# Nanobody substitutions against the phosphocarrier protein HPr

The target is the bacterial phosphocarrier protein HPr: MKEKIITVSNKLGLHARPAALLVQTTSKYSATVKIYKDDYEVDAKSIMGVMTLAAALGSSLKFIADGPDETEALDDIEKLFNAGFHE

The starting nanobody, numbered sequentially along its chain: EVQLVESGGGVVQPGGSLRLSCAASGFTFSSSVMYWYRQAAGIERELIASITAGGGTNYVDSVKGRFTISRDNSENTMYLQMNSLRAEDTGLYYCAKNASTRTPSSGGRTEDFMVWGQGTLVTVSS

Predicted starting complex, target first:
Amino acid sequence: MKEKIITVSNKLGLHARPAALLVQTTSKYSATVKIYKDDYEVDAKSIMGVMTLAAALGSSLKFIADGPDETEALDDIEKLFNAGFHE
Amino acid sequence: EVQLVESGGGVVQPGGSLRLSCAASGFTFSSSVMYWYRQAAGIERELIASITAGGGTNYVDSVKGRFTISRDNSENTMYLQMNSLRAEDTGLYYCAKNASTRTPSSGGRTEDFMVWGQGTLVTVSS
Repeated sequence: MKEKIITVSNKLGLHARPAALLVQTTSKYSATVKIYKDDYEVDAKSIMGVMTLAAALGSSLKFIADGPDETEALDDIEKLFNAGFHE
Repeated sequence: EVQLVESGGGVVQPGGSLRLSCAASGFTFSSSVMYWYRQAAGIERELIASITAGGGTNYVDSVKGRFTISRDNSENTMYLQMNSLRAEDTGLYYCAKNASTRTPSSGGRTEDFMVWGQGTLVTVSS
């Protein structure tokens, strides 16, 4: 089990397109991936879950991945945020 | 070890300009998103700007049009150009990056969210 905490850096946060890209990324892995924000927990493989967070610019998100590919999952998630969801 | 060192703070009159620098080492700067935060007395640190690995920039409304974030990946350095400074811009300015991937701890404290520099003081006074 590994964790990564990421501050949202894109203007509109985890709206429809970034949420879809995040779910596409997380869905490649067998590990479970959860996102925590302000005591809310969502499944990072659920687009409705991700969008429900309403994560805006400056929000801190904790990703917890648990499984055989947990490190690879978190690395890809971080790369997506570092690239600003290619926006 | 990750190090972030801010410089360029000082005392300036309202309407003036300052340019802050953040020298980074100990990680792959060119592939990381970087942030500027500020902290006024008695207030929590607030995000003011971010810059992605590809150079995409975002600002909070209070600094839009006045501040410009930039990076020079060949120098491992991030900048904040501050124009039209106001008294409310007074505070400690920090550069930051996201914390590294880790094993969850039982403490889970908020101070572990970011890696911070030491801060550089900006004072805007008439």

All effects on binding and all structures described here are computed predictions, not laboratory measurements.

## Round 1: N98D

What does N98D, in the nanobody's CDR3 loop, do to the starting design?

Result: It is predicted to weaken binding greatly. Asn98 rests against the target's Ile6 and hydrogen-bonds to the backbone of Thr7, whereas the variant has no reliable binding position. Aspartate is similar in size but charged and unable to donate a hydrogen bond, which may explain the loss.

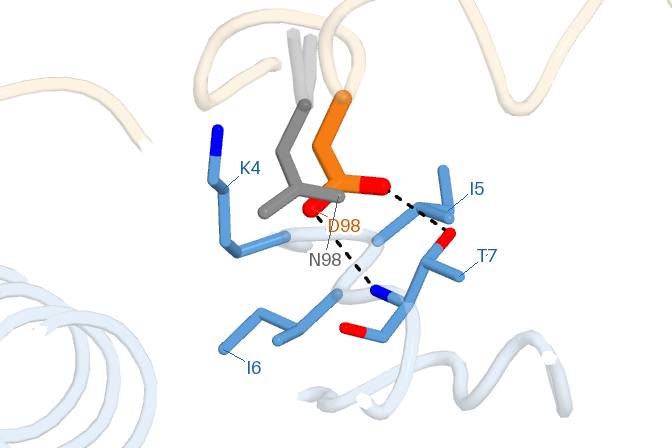
N98D beside target residues Lys4 to Thr7, with the old side chain gray, the new one orange and the target's residues blue. Dashes in these pictures mark polar contacts in a single prediction; a bond that most other predictions lack is treated as absent in the text.

## Round 2: A99W

How does the next CDR3 position respond to A99W?

Result: A large loss of affinity is predicted. Ala99 hydrogen-bonds through its backbone to the target's Lys4. With tryptophan the complex becomes uncertain, perhaps because the bulky ring changes how the loop folds.

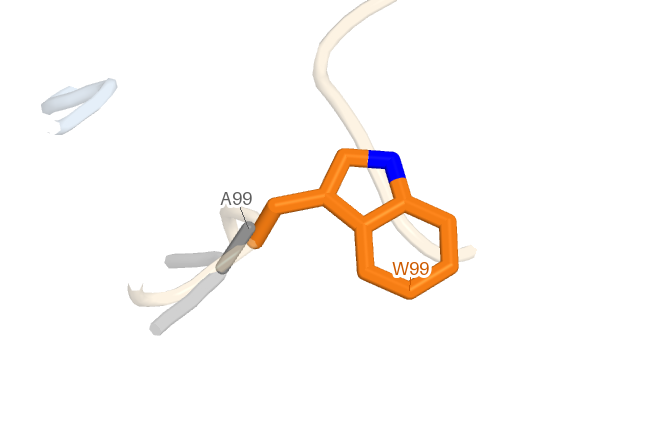
A99W, with no target residue near enough to be drawn.

## Round 3: Y35P

What follows from Y35P in CDR1?

Result: The modelled interaction gets much weaker. Tyr35 lies against the target's Thr7 and Ser9 and hydrogen-bonds to the Thr7 backbone. The variant cannot be placed reliably, plausibly because proline lacks that reach and can distort the nanobody's strand.

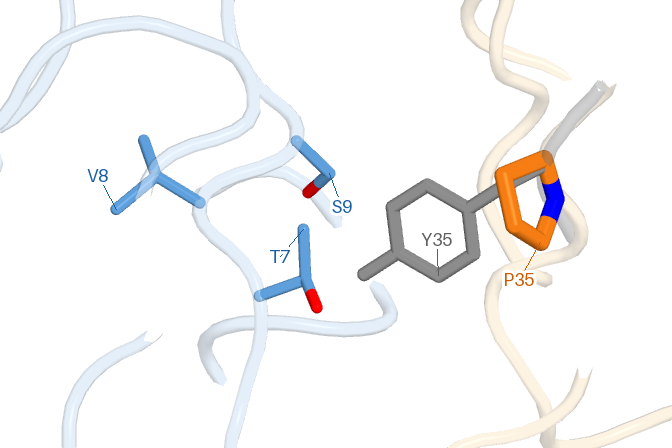
Y35P with the target's Thr7, Val8 and Ser9.

## Round 4: F113Y

What happens when F113Y adds a hydroxyl to a CDR3 ring?

Result: The substitution is predicted to strengthen binding, and this variant becomes the running best. Phe113 touches the target's Ile5 and Ser60, while Tyr113 keeps only Ile5 in this model. The contacts do not explain the gain.

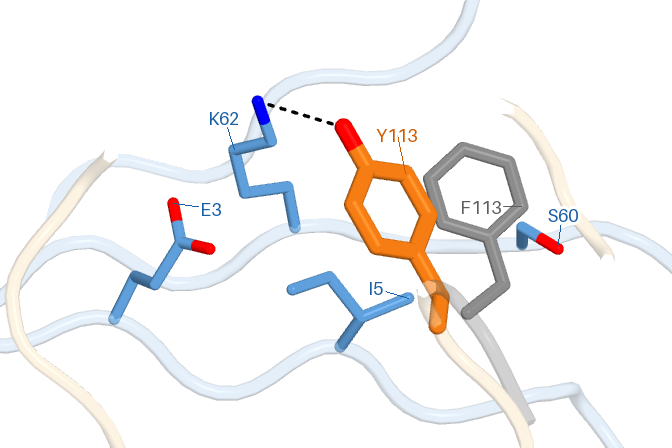
F113Y among the target's Glu3, Ile5, Ser60 and Lys62.

## Round 5: P104K

With Tyr113 carried forward, how does P104K in CDR3 fare?

Result: It is expected to reduce affinity sharply. Pro104 sits against the target's Met1, Lys2 and Glu3. Lysine trades the Lys2 contact for Ile64 and adds a backbone hydrogen bond with Met1, while the nanobody's Thr101 meets the target's Leu74. Losing proline's rigidity may outweigh these additions.

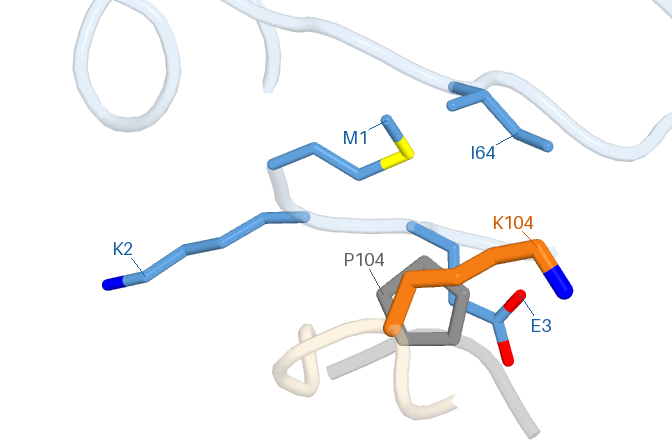
P104K near the target's Met1, Lys2, Glu3 and Ile64.

## Round 6: N98Y

What is the effect of an aromatic ring at position 98, through N98Y?

Result: Predicted binding falls steeply. Asn98's contacts with the target's Ile6 and Thr7 give way to an uncertain arrangement. Tyrosine is probably too long to reproduce the amide's hydrogen bond.

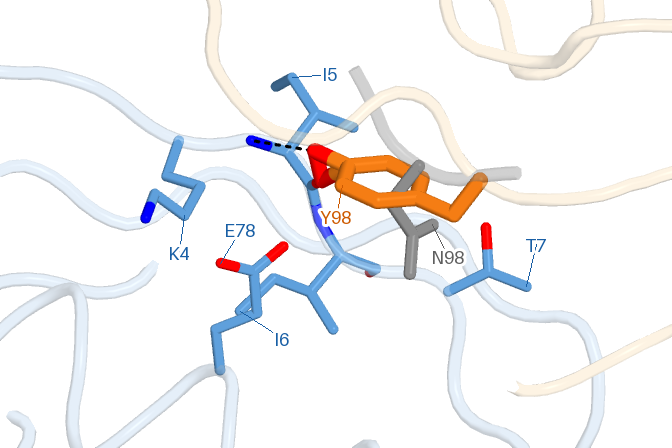
N98Y with target residues Lys4 to Thr7 and Glu78.

## Round 7: R102V

How does R102V in CDR3 compare with the running best?

Result: It brings a large predicted loss. Arg102 holds the target's Glu3 through close contact, a backbone-to-backbone hydrogen bond and a salt bridge. The variant has no dependable fit, possibly because valine cannot pair with the negative charge.

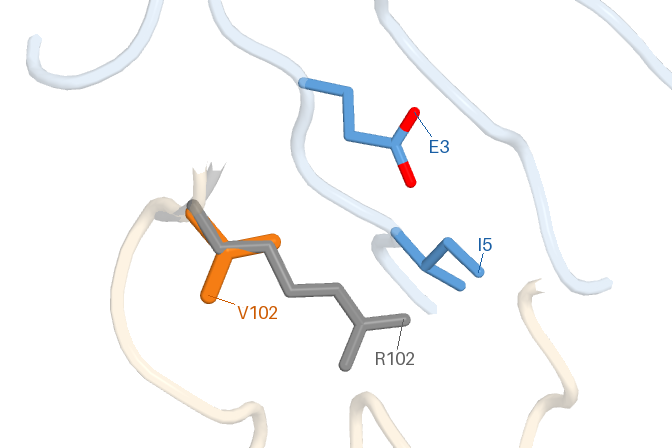
R102V beside the target's Glu3 and Ile5.

## Round 8: R102H

What does histidine do in the same place, with R102H?

Result: Affinity is expected to drop markedly. No well-defined complex replaces the one in which arginine pairs with the target's Glu3. Histidine is shorter and mostly uncharged at neutral pH, so polarity alone seems insufficient.

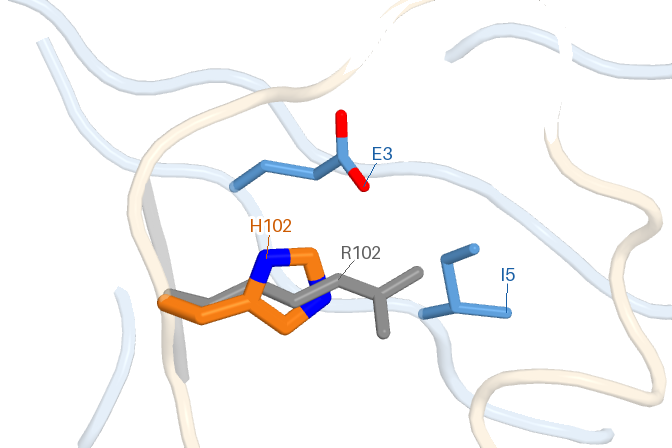
R102H beside the target's Glu3 and Ile5.

## Round 9: R102L

And what about leucine, with R102L?

Result: This too is predicted to diminish binding greatly, leaving the nanobody's placement unresolved. Leucine resembles arginine's hydrocarbon stem, so the three replacements together suggest that the charged tip reaching the target's Glu3 matters.

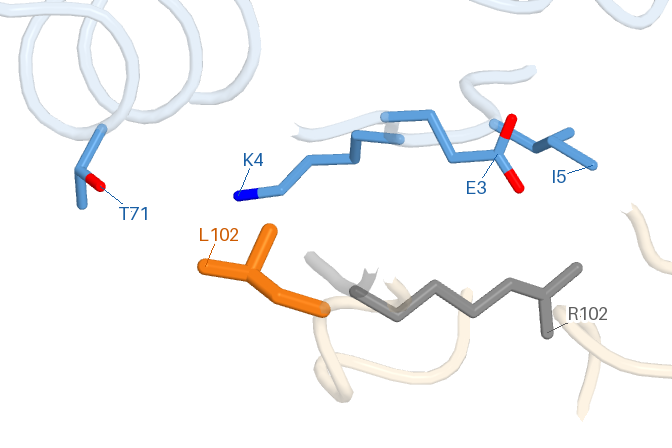
R102L with the target's Glu3, Lys4, Ile5 and Thr71.

## Round 10: A53R and S100F

What comes of combining A53R in CDR2 with S100F in CDR3?

Result: The modelled interaction becomes far weaker. In the running best, Ala53 shares a backbone hydrogen bond with the target's Asn82, and Ser100 only grazes the target's Lys4. The variant lacks a credible binding position. Added bulk is a possible cause, but this round cannot separate the two substitutions.

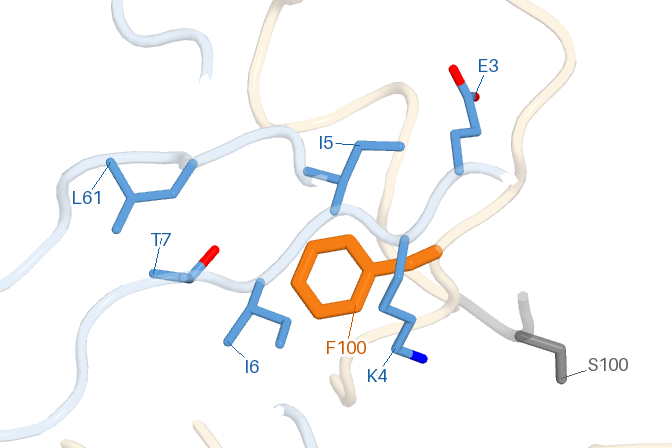
S100F, with the variant laid onto the earlier design's pose, near target residues Glu3 to Thr7 and Leu61.

## Round 11: S100W

What does S100W do on its own?

Result: It is predicted to weaken binding severely. Although Ser100 hardly meets the target's Lys4, tryptophan leaves the whole complex in doubt. A residue with little contact may still need to be small for its loop to fit.

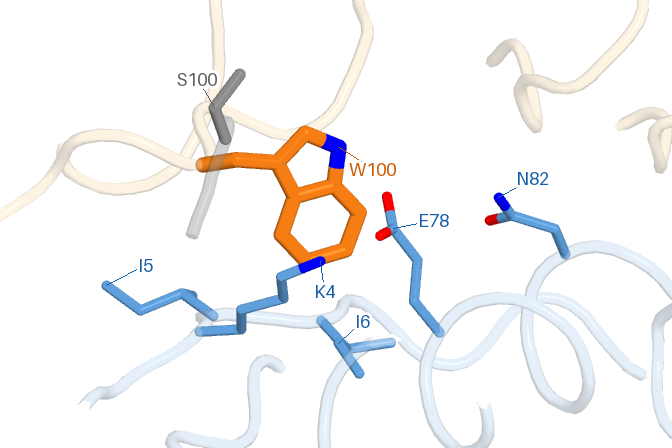
S100W among the target's Lys4, Ile5, Ile6, Glu78 and Asn82.

## Round 12: Y113H

How does Y113H, a smaller ring in CDR3, affect the design?

Result: It is expected to reduce affinity. Histidine keeps tyrosine's contact with the target's Ile5 and adds a hydrogen bond to Thr7, while the nanobody's Thr110 reaches the target's Lys62. The extra contacts do not account for the loss, though a more polar ring may cover Ile5 less well.

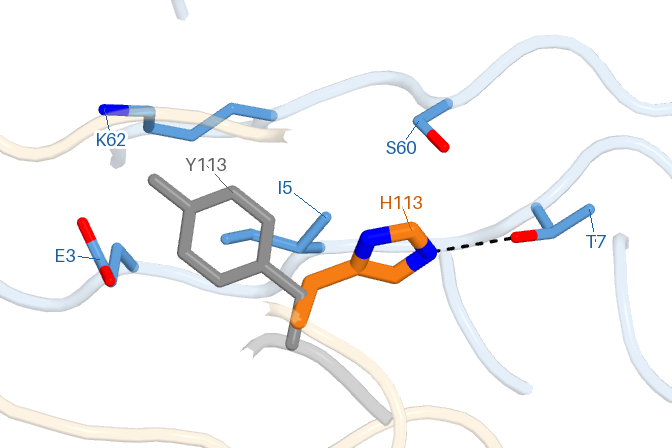
Y113H with the target's Ile5, Thr7, Ser60 and Lys62.

## Round 13: A99K

What happens when A99K puts a positive charge into CDR3?

Result: The predicted loss is large. Ala99's backbone bonds to the target's Lys4, but the variant yields no trustworthy arrangement. Repulsion from Lys4 could contribute, although the similar outcome with tryptophan points to size as the shared problem.

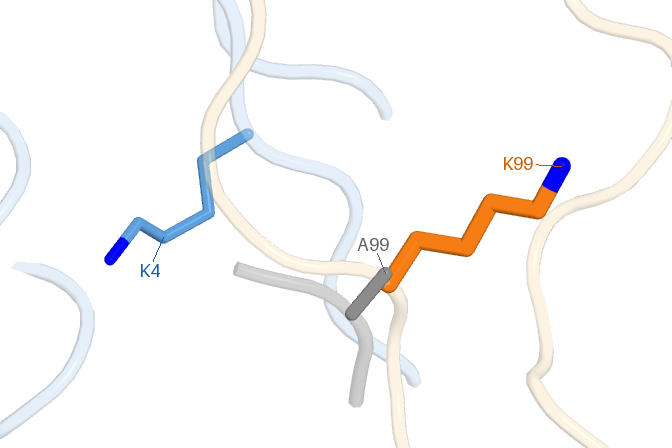
A99K beside the target's Lys4.

## Round 14: P104I

How does a branched hydrophobic residue fare in CDR3, with P104I?

Result: The modelled interaction gets weaker. Isoleucine retains proline's contacts with the target's Met1, Lys2 and Glu3, and adds Ile64 and a backbone hydrogen bond with Met1. The predicted cost is smaller than with lysine, but both outcomes suggest that proline's constrained backbone is useful.

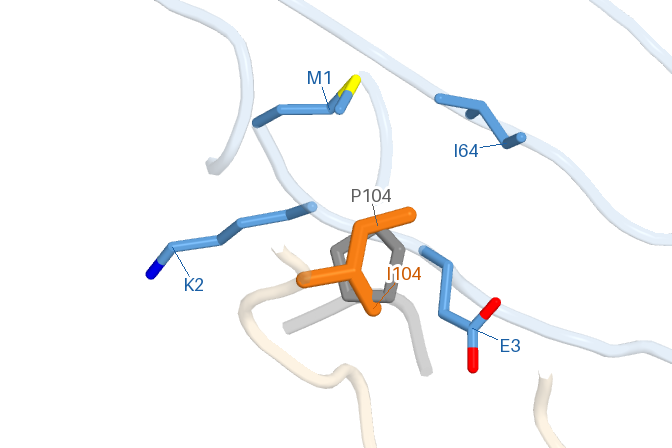
P104I near the target's Met1, Lys2, Glu3 and Ile64.

## Round 15: N58Q and T110N

What do N58Q in CDR2 and T110N in CDR3 do together?

Result: Predicted binding is essentially unchanged, and neither substitution is kept. Gln58 still touches the target's Asn10, Lys11 and Leu57, but loses asparagine's contact with Ser9 and its hydrogen bonds to the Ser9 and Lys11 backbones. Nanobody position 110 has no lasting target contact in either form. Those bonds may be dispensable, unless the substitutions offset each other.

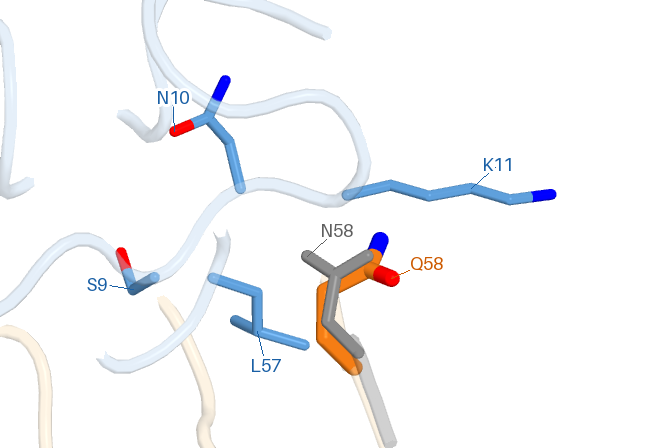
N58Q with the target's Ser9, Asn10, Lys11 and Leu57.

## Round 16: S50N

What is the effect of S50N in CDR2?

Result: It is predicted to diminish binding substantially. Ser50 nestles against the target's Ser9 and hydrogen-bonds to its backbone. The variant has no clear binding position, suggesting that the larger amide does not fit where the hydroxyl does.

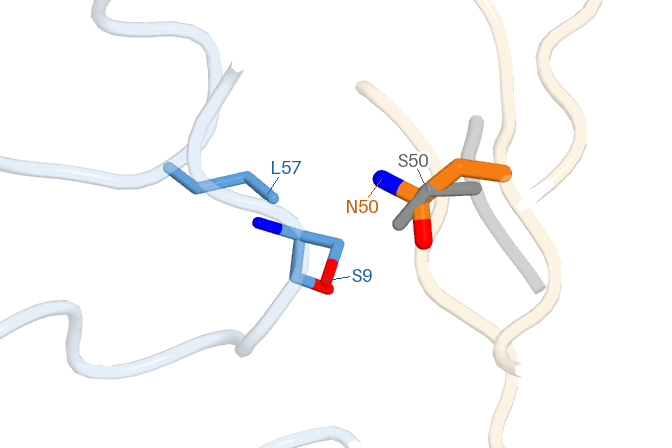
S50N near the target's Ser9 and Leu57.

## Round 17: T52V

What happens when T52V exchanges a hydroxyl for a methyl group in CDR2?

Result: The change is expected to enhance affinity and joins Tyr113 in the running best. Both threonine and valine lie against the target's Ala83 and Gly84. With the contacts unchanged, a plausible reason is that these small residues suit a nonpolar neighbor.

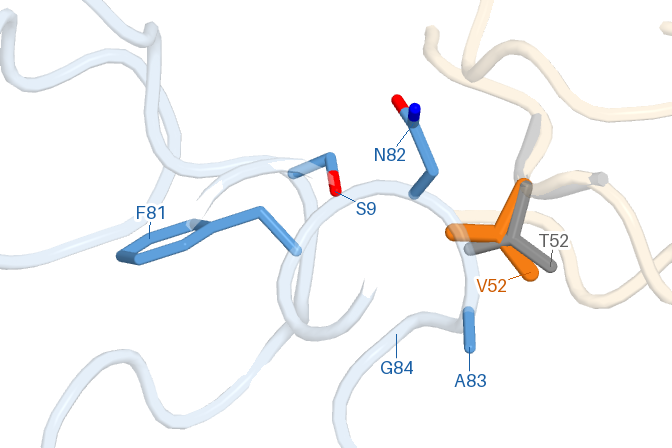
T52V with target residues Ser9 and Phe81 to Gly84.

## Round 18: N98G

With Val52 in place, what does removing a CDR3 side chain through N98G do?

Result: Binding is predicted to become much weaker. Without Asn98 to meet the target's Ile6 and the Thr7 backbone, the complex is poorly defined. Glycine, aspartate and tyrosine all bring large predicted losses, which suggests a specific need for the amide.

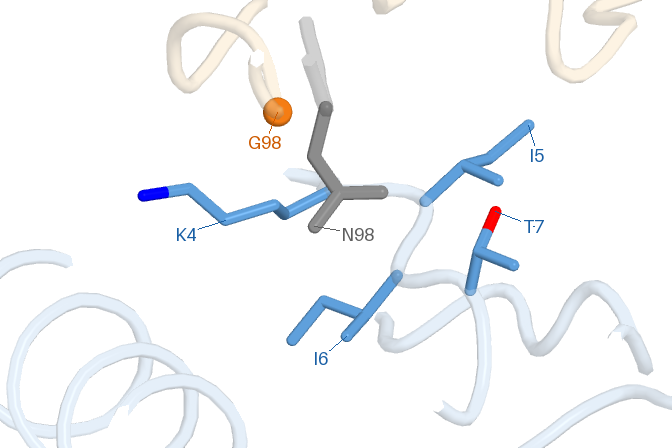
N98G beside target residues Lys4 to Thr7.

## Round 19: V33T and T110P

How do V33T in CDR1 and T110P in CDR3 fare as a pair?

Result: They are predicted to boost binding, and both are kept. Thr33 preserves valine's backbone hydrogen bond to the target's Asn82 and replaces simple contact with a side-chain hydrogen bond. Pro110, like threonine, makes no persistent target contact, but might stiffen the loop. Elsewhere, the nanobody's Met114 gains contact with the target's Thr7, and Val52 loses the target's Ala83. Neither substitution can be credited alone.

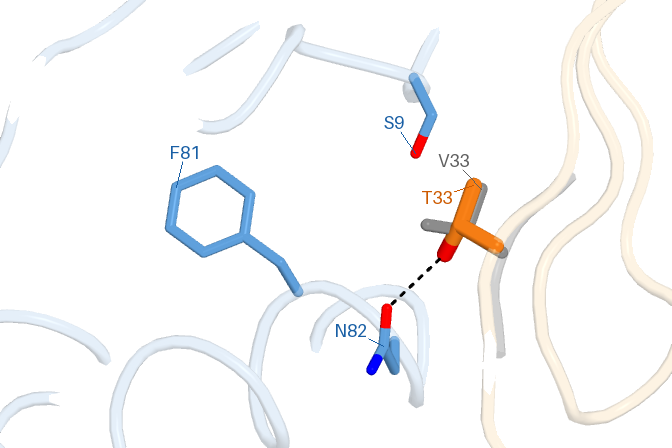
V33T near the target's Ser9, Phe81 and Asn82.

## Which design ranks highest?

The best design carries V33T, T52V, T110P and F113Y. Its complex is modelled with confidence, and it is predicted to bind far more strongly than the start.

Its sequence: EVQLVESGGGVVQPGGSLRLSCAASGFTFSSSTMYWYRQAAGIERELIASIVAGGGTNYVDSVKGRFTISRDNSENTMYLQMNSLRAEDTGLYYCAKNASTRTPSSGGRPEDYMVWGQGTLVTVSS

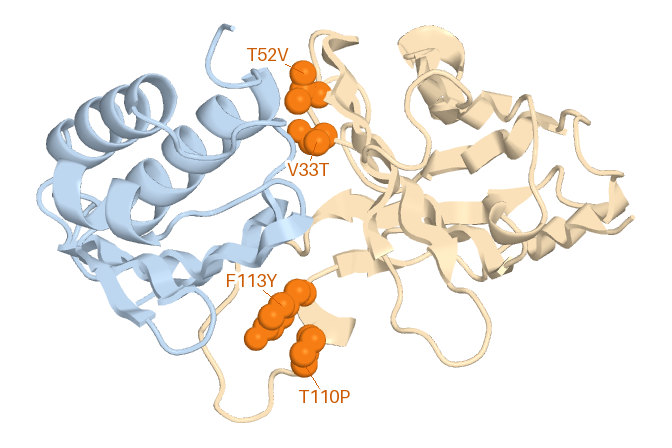
The whole final complex, with HPr pale blue, the nanobody pale orange and the side chains that differ from the start as orange spheres.

## What does HPr want from a binder?

The predictions favor a CDR3 that follows the target from Met1 to Thr7. It offers an amide at 98 for the Thr7 backbone, small residues at 99 and 100, arginine at 102 for Glu3, proline at 104 against the target's N-terminus, and tyrosine at 113 over Ile5.

In the other loops, they favor Tyr35 and a small hydroxyl side chain at 50, bonding to the target's backbone at Thr7 and Ser9 respectively. Nonpolar Val52 suits the target's Gly84 region, while the backbones of nanobody residues 31, 33 and 53 hold the target's Asn82. Thr33 and Pro110 are supported only as a pair.

The predictions argue against bulk at nanobody positions 50, 99 and 100, losing the charge at 102, and replacing Tyr35, Asn98 or Pro104. Extra contacts alone are a poor guide, since variants at 104 and 113 add them and still lose predicted affinity.